Scientist: The target is coenzyme PQQ synthesis protein D (PqqD) from Desulfitobacteriaceae, possibly just one domain of it: MSSKSERIGLDSCVGRPKELPTAEVGGEVVMMSLDKGKYFALDSVGSRIWELMEKPQTVKEIIQCLLEEYEVDEQTCRNNVLEFLNKLDEEGLMELIEDR

The starting binder is a nanobody, numbered sequentially along its chain: QVQLVESGGGLVQPGGRLRLSCAASGFTFNFSSMQWYRQSPGTERELVAAISSRIGTTDYGDSVKGRFTISRDNAKTTVYLEMNSLKPEDTATYYCSARQASINYWGRGTQVTVSS

In silico complex, binder last:
């Protein structure tokens, strides 16, 4: 069985895990993993990506939104978004949504 | 237990260059914005550069724009400040900072002295 992180690409559809406790502090998201006994604090950019994940979105759609909102080239944006999502996946803070 | 450890400061001539490093631990570096501040004796600490967790979004103080470059290496949990065309007024203690849930954490600083 392949690793979940190996399957996140531009066409992957990503969403928030069900029942993940979150809070907003100073306009930025804090997530609590009760299982790990840890808090995960996102900065403003990470919080914006999290906001875009409120409903399932492809990675490509997330990238397009960010390119319109931030001064960044497409390759940098793509690499950074994939790296961020891989880290969320590693910590169990996102779900891959499989469409059939 | 956020820890931020700066290094790379020193004495350099005007027009010279230095690279500062800040090794970070005790938090999820990949999700955090990182900043460099500086402070000269008798002054308030001022923002030098900031970098977001993603997308290479950066911001710079007016006096260093075009001369300094902030960058990060998420695999090494390290933030950098490349300082070029250094001037005597850049002389200061440089501090690394991380913002976590609206709280700023600080390193102990590294001294940069620009003198002929």
């Amino acid at each position: 069985m392949s690793s979940k992180s190996e399957r996140i690409g531009l066409d992957s559809c990503v969403g928030r895990p069900k029942e993940l406790p979150t809070a907003e502090v100073g306009g930025e998201v804090v997530m609590m993993s009760l299982d790990k006994g840890k808090y995960f604090a996102l900065d403003s950019v990470g919080s914006r990506i999290w906001e875009l994940m409120e409903k399932p979105q492809t990675v490509k759609e997330i990238i397009q939104c960010l390119l319109e909102e931030y001064e960044v080239d497409e390759q940098t944006c793509r690499n950074n978004v994939l790296e961020f999502l891989n880290k969320l996946d590693e910590e169990g803070l996102m779900e891959l949504i499989e469409d059939r | 237990q956020v820890q931020l450890v700066e290094s790379g400061g020193g004495l350099v001539q005007p027009g010279g260059r230095l690279r500062l490093s800040c090794a970070a631990s005790g938090f999820t570096f990949n999700f955090s914005s990182m900043q460099w501040y500086r402070q000269s004796p008798g002054t308030e600490r001022e923002l030098v550069a900031a970098i977001s967790s993603r997308i290479g979004t950066t911001d710079y103080g007016d006096s260093v724009k075009g001369r300094f470059t902030i960058s990060r290496d998420n695999a090494k949990t390290t933030v950098y400040l490349e300082m070029n065309s250094l001037k005597p007024e850049d002389t200061a203690t440089y501090y690394c900072s991380a913002r976590q849930a609206s709280i700023n954490y600080w390193g102990r600083g590294t001294q940069v002295t620009v003198s002929s």

Where does it sit?

Colleague: On a largely hydrophobic patch of helix and strand, bordered by the target's D43, N80, E83 and K87. The binder reaches it mainly through CDR1 and CDR2. All structures and binding effects here come from computation, not experiment.

Scientist: What does the mutant G56K/T57N/S102G do?

Colleague: It is predicted to bind far worse. The binder's G56 and T57 in CDR2 only graze the target's N80 and Y70, while S102 in CDR3 brushes V25 and G26. The mutant has no reliable pose, and such light contacts don't explain the loss.

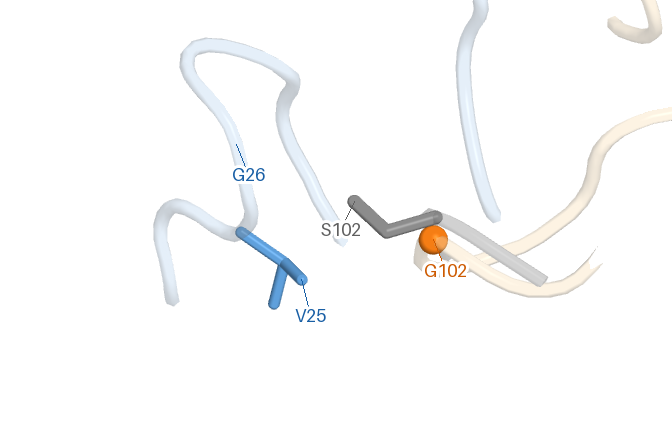
S102G overlaid on the earlier pose near target V25 and G26, with the old side chain gray, the new orange and the target blue. Only one of the repeated predictions is pictured each time, with dashes for its possible hydrogen bonds; the text counts only contacts that most of the models share.

Scientist: And S33N/S52L/I55Y?

Colleague: A large predicted loss, with no dependable pose. The binder's S33, in CDR1, makes a backbone hydrogen bond to the target's D43. In CDR2, S52 rests on V45, and I55 against V45, L66, V72 and C77. All the replacements are bigger, so crowding is possible.

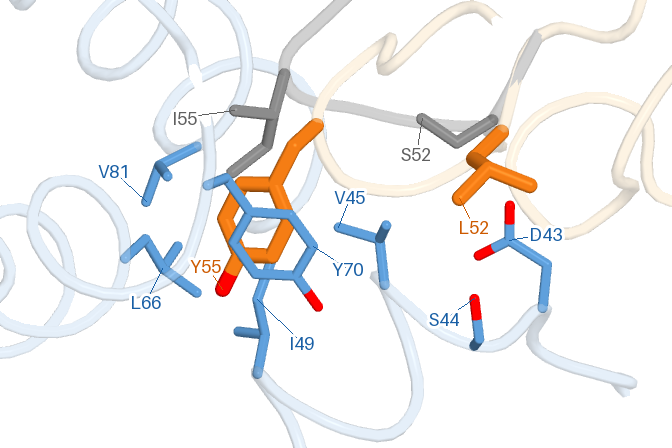
I55Y and S52L overlaid on the earlier pose, around target V45, L66 and Y70.

Scientist: How does T28L/S52F/T57N fare?

Colleague: Predicted affinity decreases sharply, and the pose is uncertain. The binder's T28, in CDR1, lies against the target's K87. Position 52 again receives a bulky residue beside V45, where room may be short, though the other substitutions could be responsible.

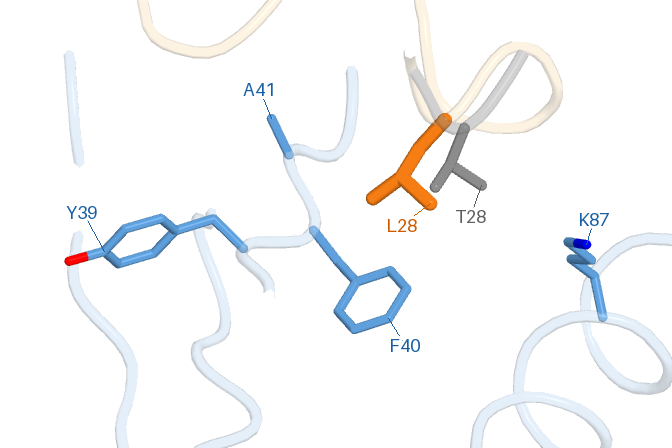
T28L overlaid on the earlier pose, near target F40 and K87.

Scientist: What about F31Q/I55V?

Colleague: That is predicted to bind much worse. The binder's F31, in CDR1, nestles among the target's F40, L42, F84, K87 and L88, and hydrogen-bonds to D43, backbone to backbone. Polar glutamine probably suits that greasy pocket poorly, while valine shortens the side chain at 55. No clear placement emerges.

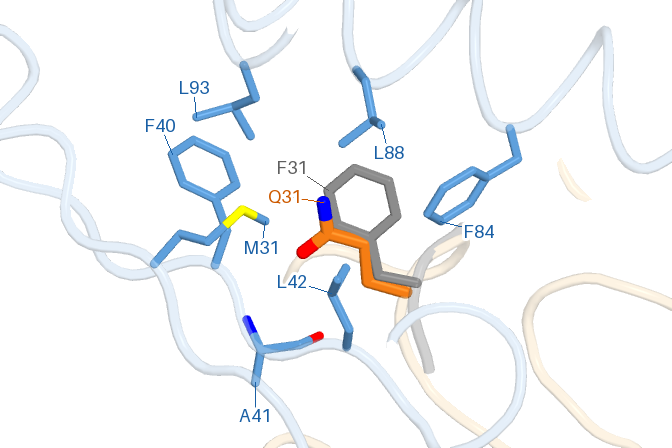
F31Q overlaid on the earlier pose, among target F40, L42, F84 and L88.

Scientist: Take G56R/T57N.

Colleague: A large predicted loss, without a trustworthy pose. Both positions are at the fringe of the interface. Glycine allows backbone shapes that other residues resist, so replacing G56 might distort CDR2, but the contacts can't establish that.

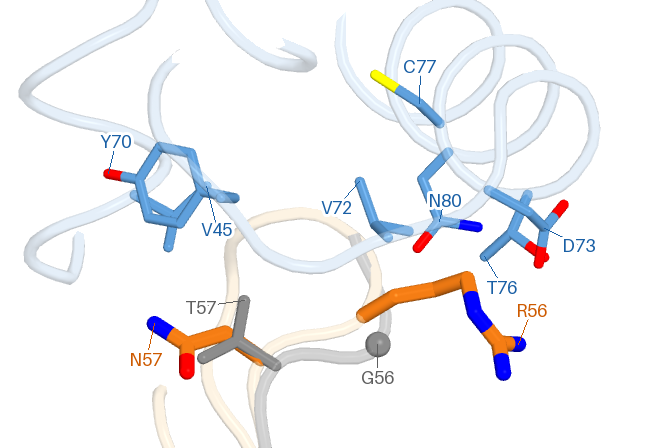
G56R and T57N overlaid on the earlier pose, near target Y70 and N80.

Scientist: What happens with T28S/I55T?

Colleague: Predicted affinity falls steeply, and no pose is convincing. Serine offers less surface to the target's K87, and threonine brings a hydroxyl to the nonpolar patch around V45 and L66. Either could weaken the packing.

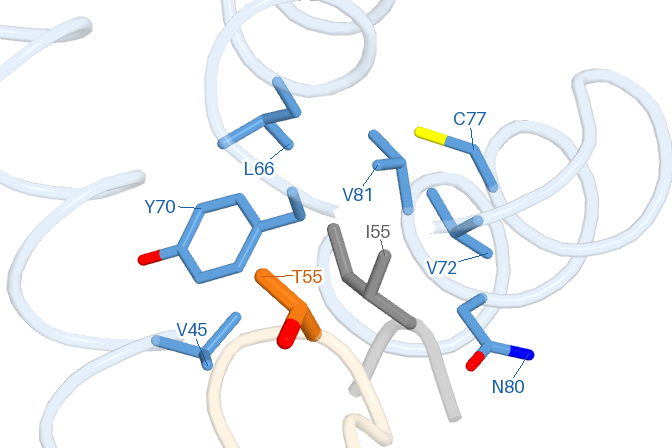
I55T overlaid on the earlier pose, beside target V45, L66, V72 and C77.

Scientist: And S53T/I55V/G56A?

Colleague: It is predicted to bind far worse, with its placement unresolved. The binder's S53, in CDR2, hydrogen-bonds to the target's D43 through both backbone and side chain. Threonine keeps the hydroxyl but adds a branch, which might disturb that geometry as the loop also changes at 55 and 56.

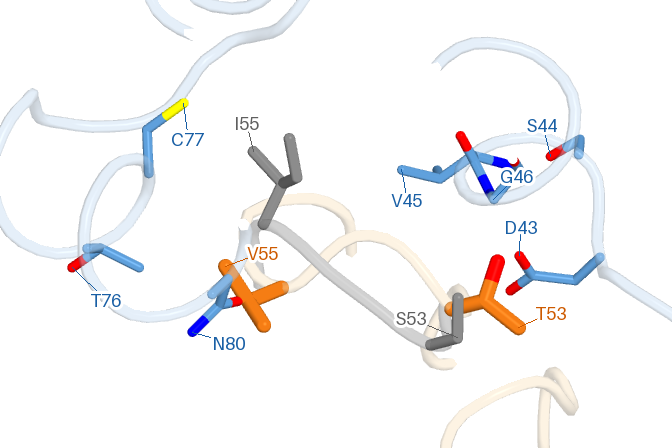
I55V and S53T overlaid on the earlier pose, near target D43, V45 and C77.

Scientist: What comes of N30T/F31A/S33V?

Colleague: A large predicted loss, and no credible pose. Alanine would leave the F31 pocket mostly empty, a plausible cause. However, CDR1 also changes at N30, which touches the target's K87, and at S33, beside D43.

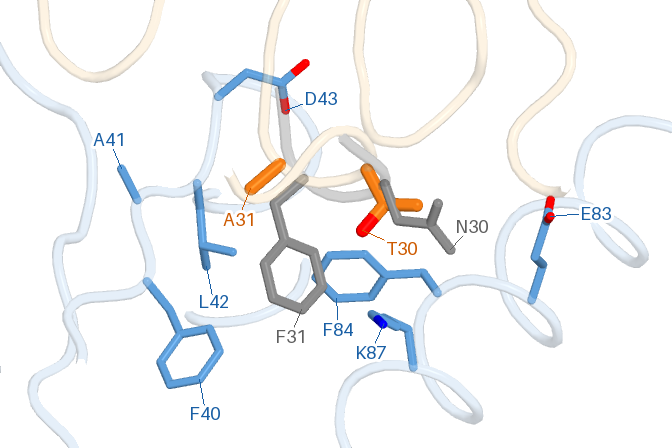
F31A and N30T overlaid on the earlier pose, near target F40, F84 and K87.

Scientist: How about F31L/S53K/S102I?

Colleague: Predicted affinity decreases greatly, and the pose is doubtful. Leucine stays hydrophobic but lacks the broad ring. Lysine could in principle pair with the target's D43, yet it removes the short hydroxyl bonded there. Position 102 has little contact to lose.

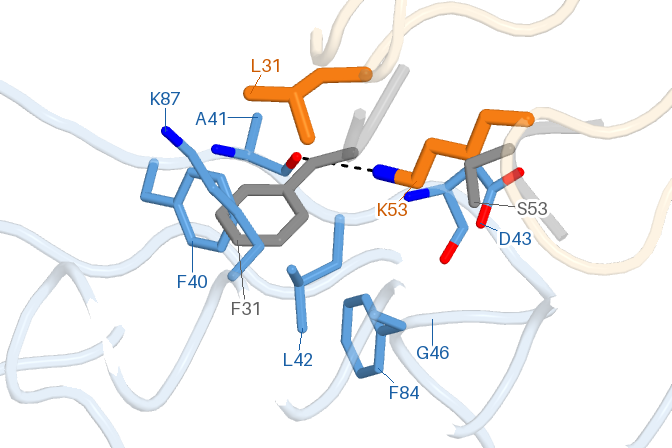
F31L and S53K near target F40, L42, D43 and F84.

Scientist: And F31N/S102K?

Colleague: This mutant is predicted to bind much worse and can't be placed reliably. Asparagine is small and polar, presumably a poor match for the target's F40, F84 and L88, although an effect from lysine in CDR3 can't be excluded.

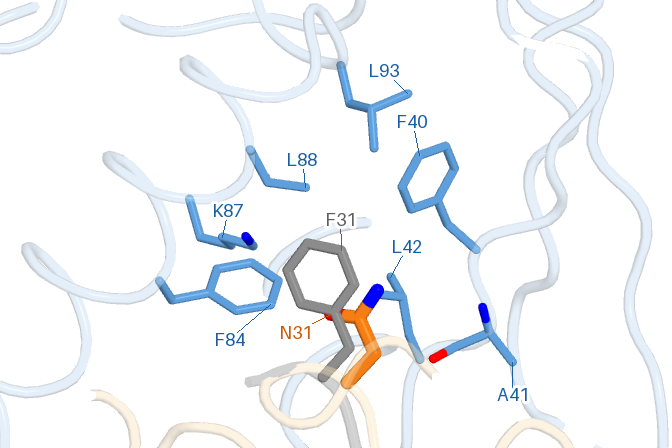
F31N overlaid on the earlier pose, among target F40, L42, F84 and L88.

Scientist: What does F31M/S53K give?

Colleague: A large predicted loss, again without a secure pose. Flexible methionine may fill the pocket less well than a ring, and the serine hydroxyl facing the target's D43 is gone. The starting nanobody is still the best design so far.

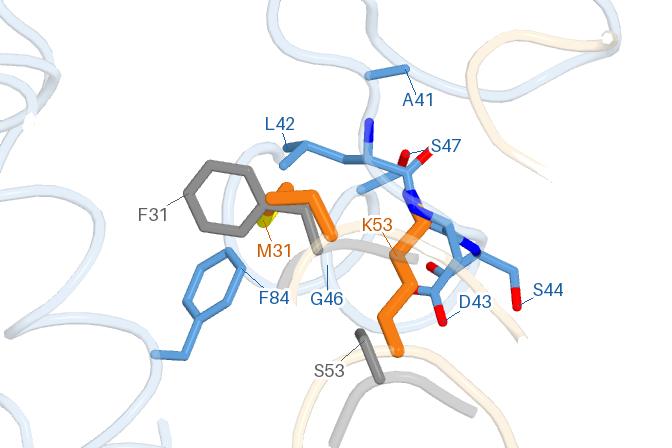
F31M and S53K overlaid on the earlier pose, near target L42, D43 and F84.

Scientist: What about T28I/R54F/T57N?

Colleague: It is predicted to bind far better, and becomes the best design so far. The binder's R54, in CDR2, touched the target's N80 and formed a salt bridge with E83. F54 gives up that bridge and lies against V45, I49, N80 and F84. I28 keeps K87 and adds F40 and E91, while N57 settles against Y70. Elsewhere, the binder's N30 gains a hydrogen bond to E83, and I55 loses L66.

Extra hydrophobic burial probably outweighs the lost charge pair, but no substitution can take sole credit. T57N also appeared in mutants with large predicted losses, so its partners evidently matter.

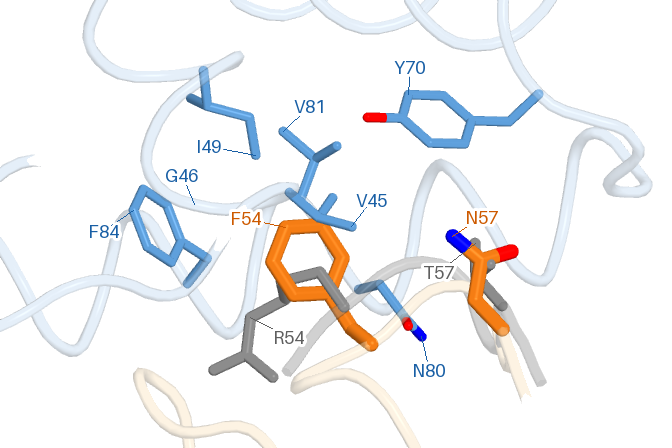
R54F and T57N near target V45, I49, Y70, N80 and F84.

Scientist: On that design, what does N30E/I55Y do?

Colleague: Predicted affinity increases, so both substitutions are carried forward. E30 loses the hydrogen bond to the target's E83 but stays against K87, where a negative charge may be welcome. Y55 trades isoleucine's packing on V45 and V72 for a hydrogen bond from its backbone to N80.

The binder's F54 now contacts V45, L66, V72, C77, N80 and V81, largely the patch I55 originally covered. That may be why tyrosine is tolerated here, whereas the earlier I55Y mutant still had R54, along with different accompanying substitutions.

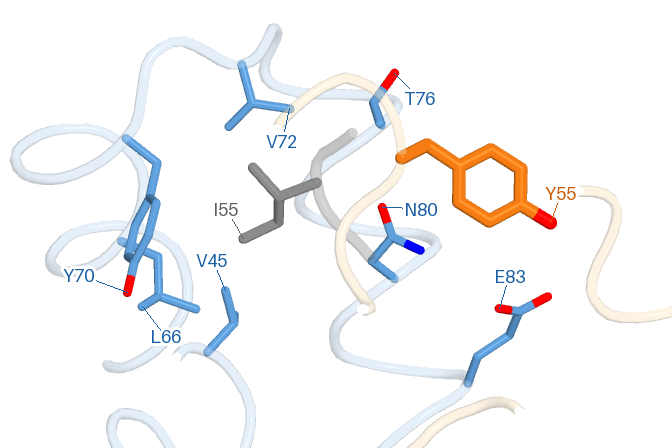
I55Y near target V45, V72 and N80.

Scientist: And E30Y/F54L?

Colleague: A large predicted loss against the best design so far. Y30 hydrogen-bonds to the target's N80 and lies against E83, F84 and K87. L54 keeps V45 and N80, gaining I49, F84 and a backbone hydrogen bond to N80, but leaves L66, V72, C77 and V81. Y55 moves onto V45, V72 and C77, losing its own bond to N80.

The binder's I28 also loses K87, and framework N74 loses its hydrogen bond to E83. The new contacts apparently don't compensate for this rearrangement.

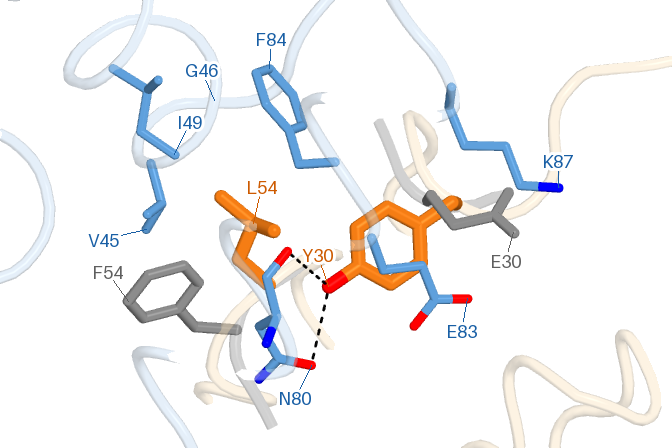
F54L and E30Y near target V45, I49, N80, F84 and K87.

Scientist: How does S32R/Q100M/S102T fare?

Colleague: It is predicted to bind far worse. The binder's S32, in CDR1, only skims the target's D43. R32 packs against A41 and D43, forms a salt bridge with E28 and hydrogen-bonds to the backbone of A41 and L42. The binder's S33 regains a backbone bond to D43. In CDR3, M100 loses glutamine's faint contact with A41, and T102 brushes only V25. These contacts don't account for the outcome.

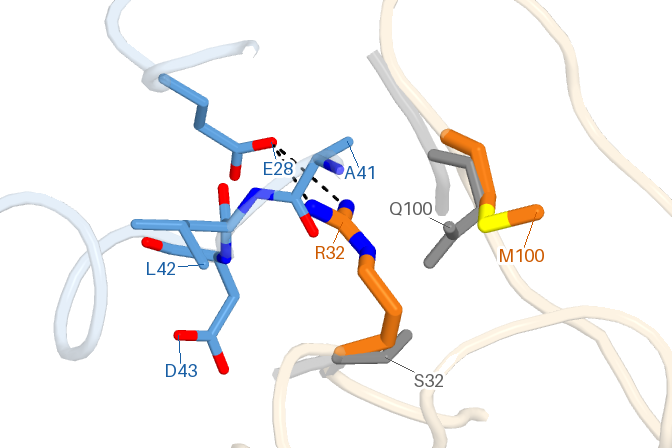
S32R and Q100M near target E28, A41, L42 and D43.

Scientist: What about I28L/S32R/F54Q?

Colleague: Predicted affinity drops heavily, and no reliable pose remains. Glutamine puts a polar group where F54 covers the target's V45, L66 and V81, a likely cost. Leucine also changes the shape presented to F40 and K87, and R32 adds bulk beside D43.

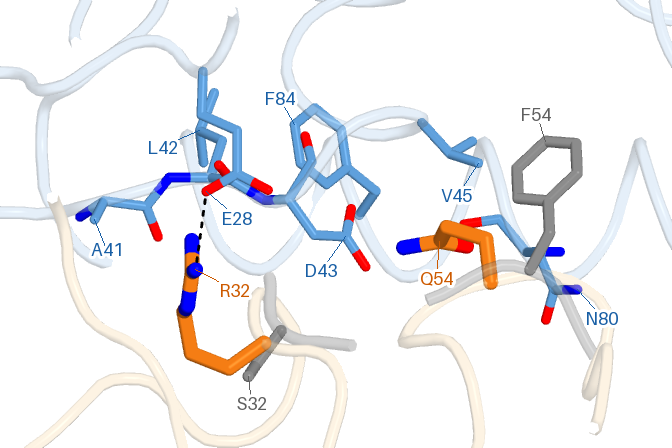
F54Q and S32R overlaid on the earlier pose, near target E28, D43, V45 and F84.

Scientist: And F31L/Y55G?

Colleague: A large predicted loss. L31 keeps the target's L42, F84 and L88 and the backbone bond to D43, but no longer reaches F40 or K87. G55 scarcely touches N80, and the hydrogen bond is gone. A less filled pocket and a looser CDR2 could both contribute.

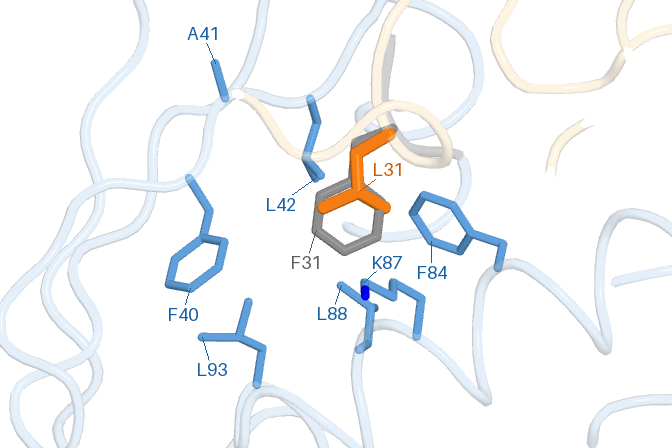
F31L among target F40, L42, F84, K87 and L88.

Scientist: Which design is best overall?

Colleague: The one carrying T28I/N30E/R54F/I55Y/T57N, predicted to bind far better than the start, with a confidently modelled interface: QVQLVESGGGLVQPGGRLRLSCAASGFIFEFSSMQWYRQSPGTERELVAAISSFYGNTDYGDSVKGRFTISRDNAKTTVYLEMNSLKPEDTATYYCSARQASINYWGRGTQVTVSS

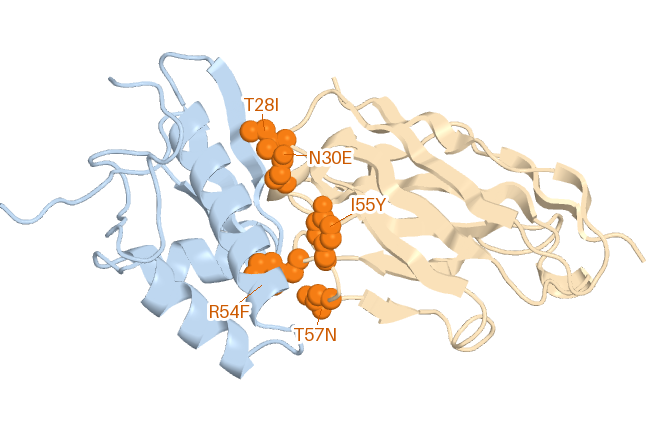
The final complex, with the target pale blue, the binder pale orange and side chains that differ from the start as orange spheres.

Scientist: So what does this target want from a binder?

Colleague: The predictions favor two aromatic anchors: F31 in the target's pocket of F40, L42, F84 and L88, and F54 on the patch around V45, L66, V72, C77 and V81. Around them, they favor hydrogen bonds from S53 to D43, from the Y55 backbone to N80, and from N74 to E83. At the rim, the favored design has hydrophobic I28 against F40 and K87, acidic E30 beside K87, and N57 on Y70.

They disfavor smaller or polar replacements for either anchor, shrinking position 55, replacing S53 or G56, and adding bulk at 32 or 52. Every mutant combined substitutions, so these single-position lessons are inferences. Extra salt bridges and hydrogen bonds don't ensure a predicted gain, and keeping both hydrophobic patches filled appears to matter more.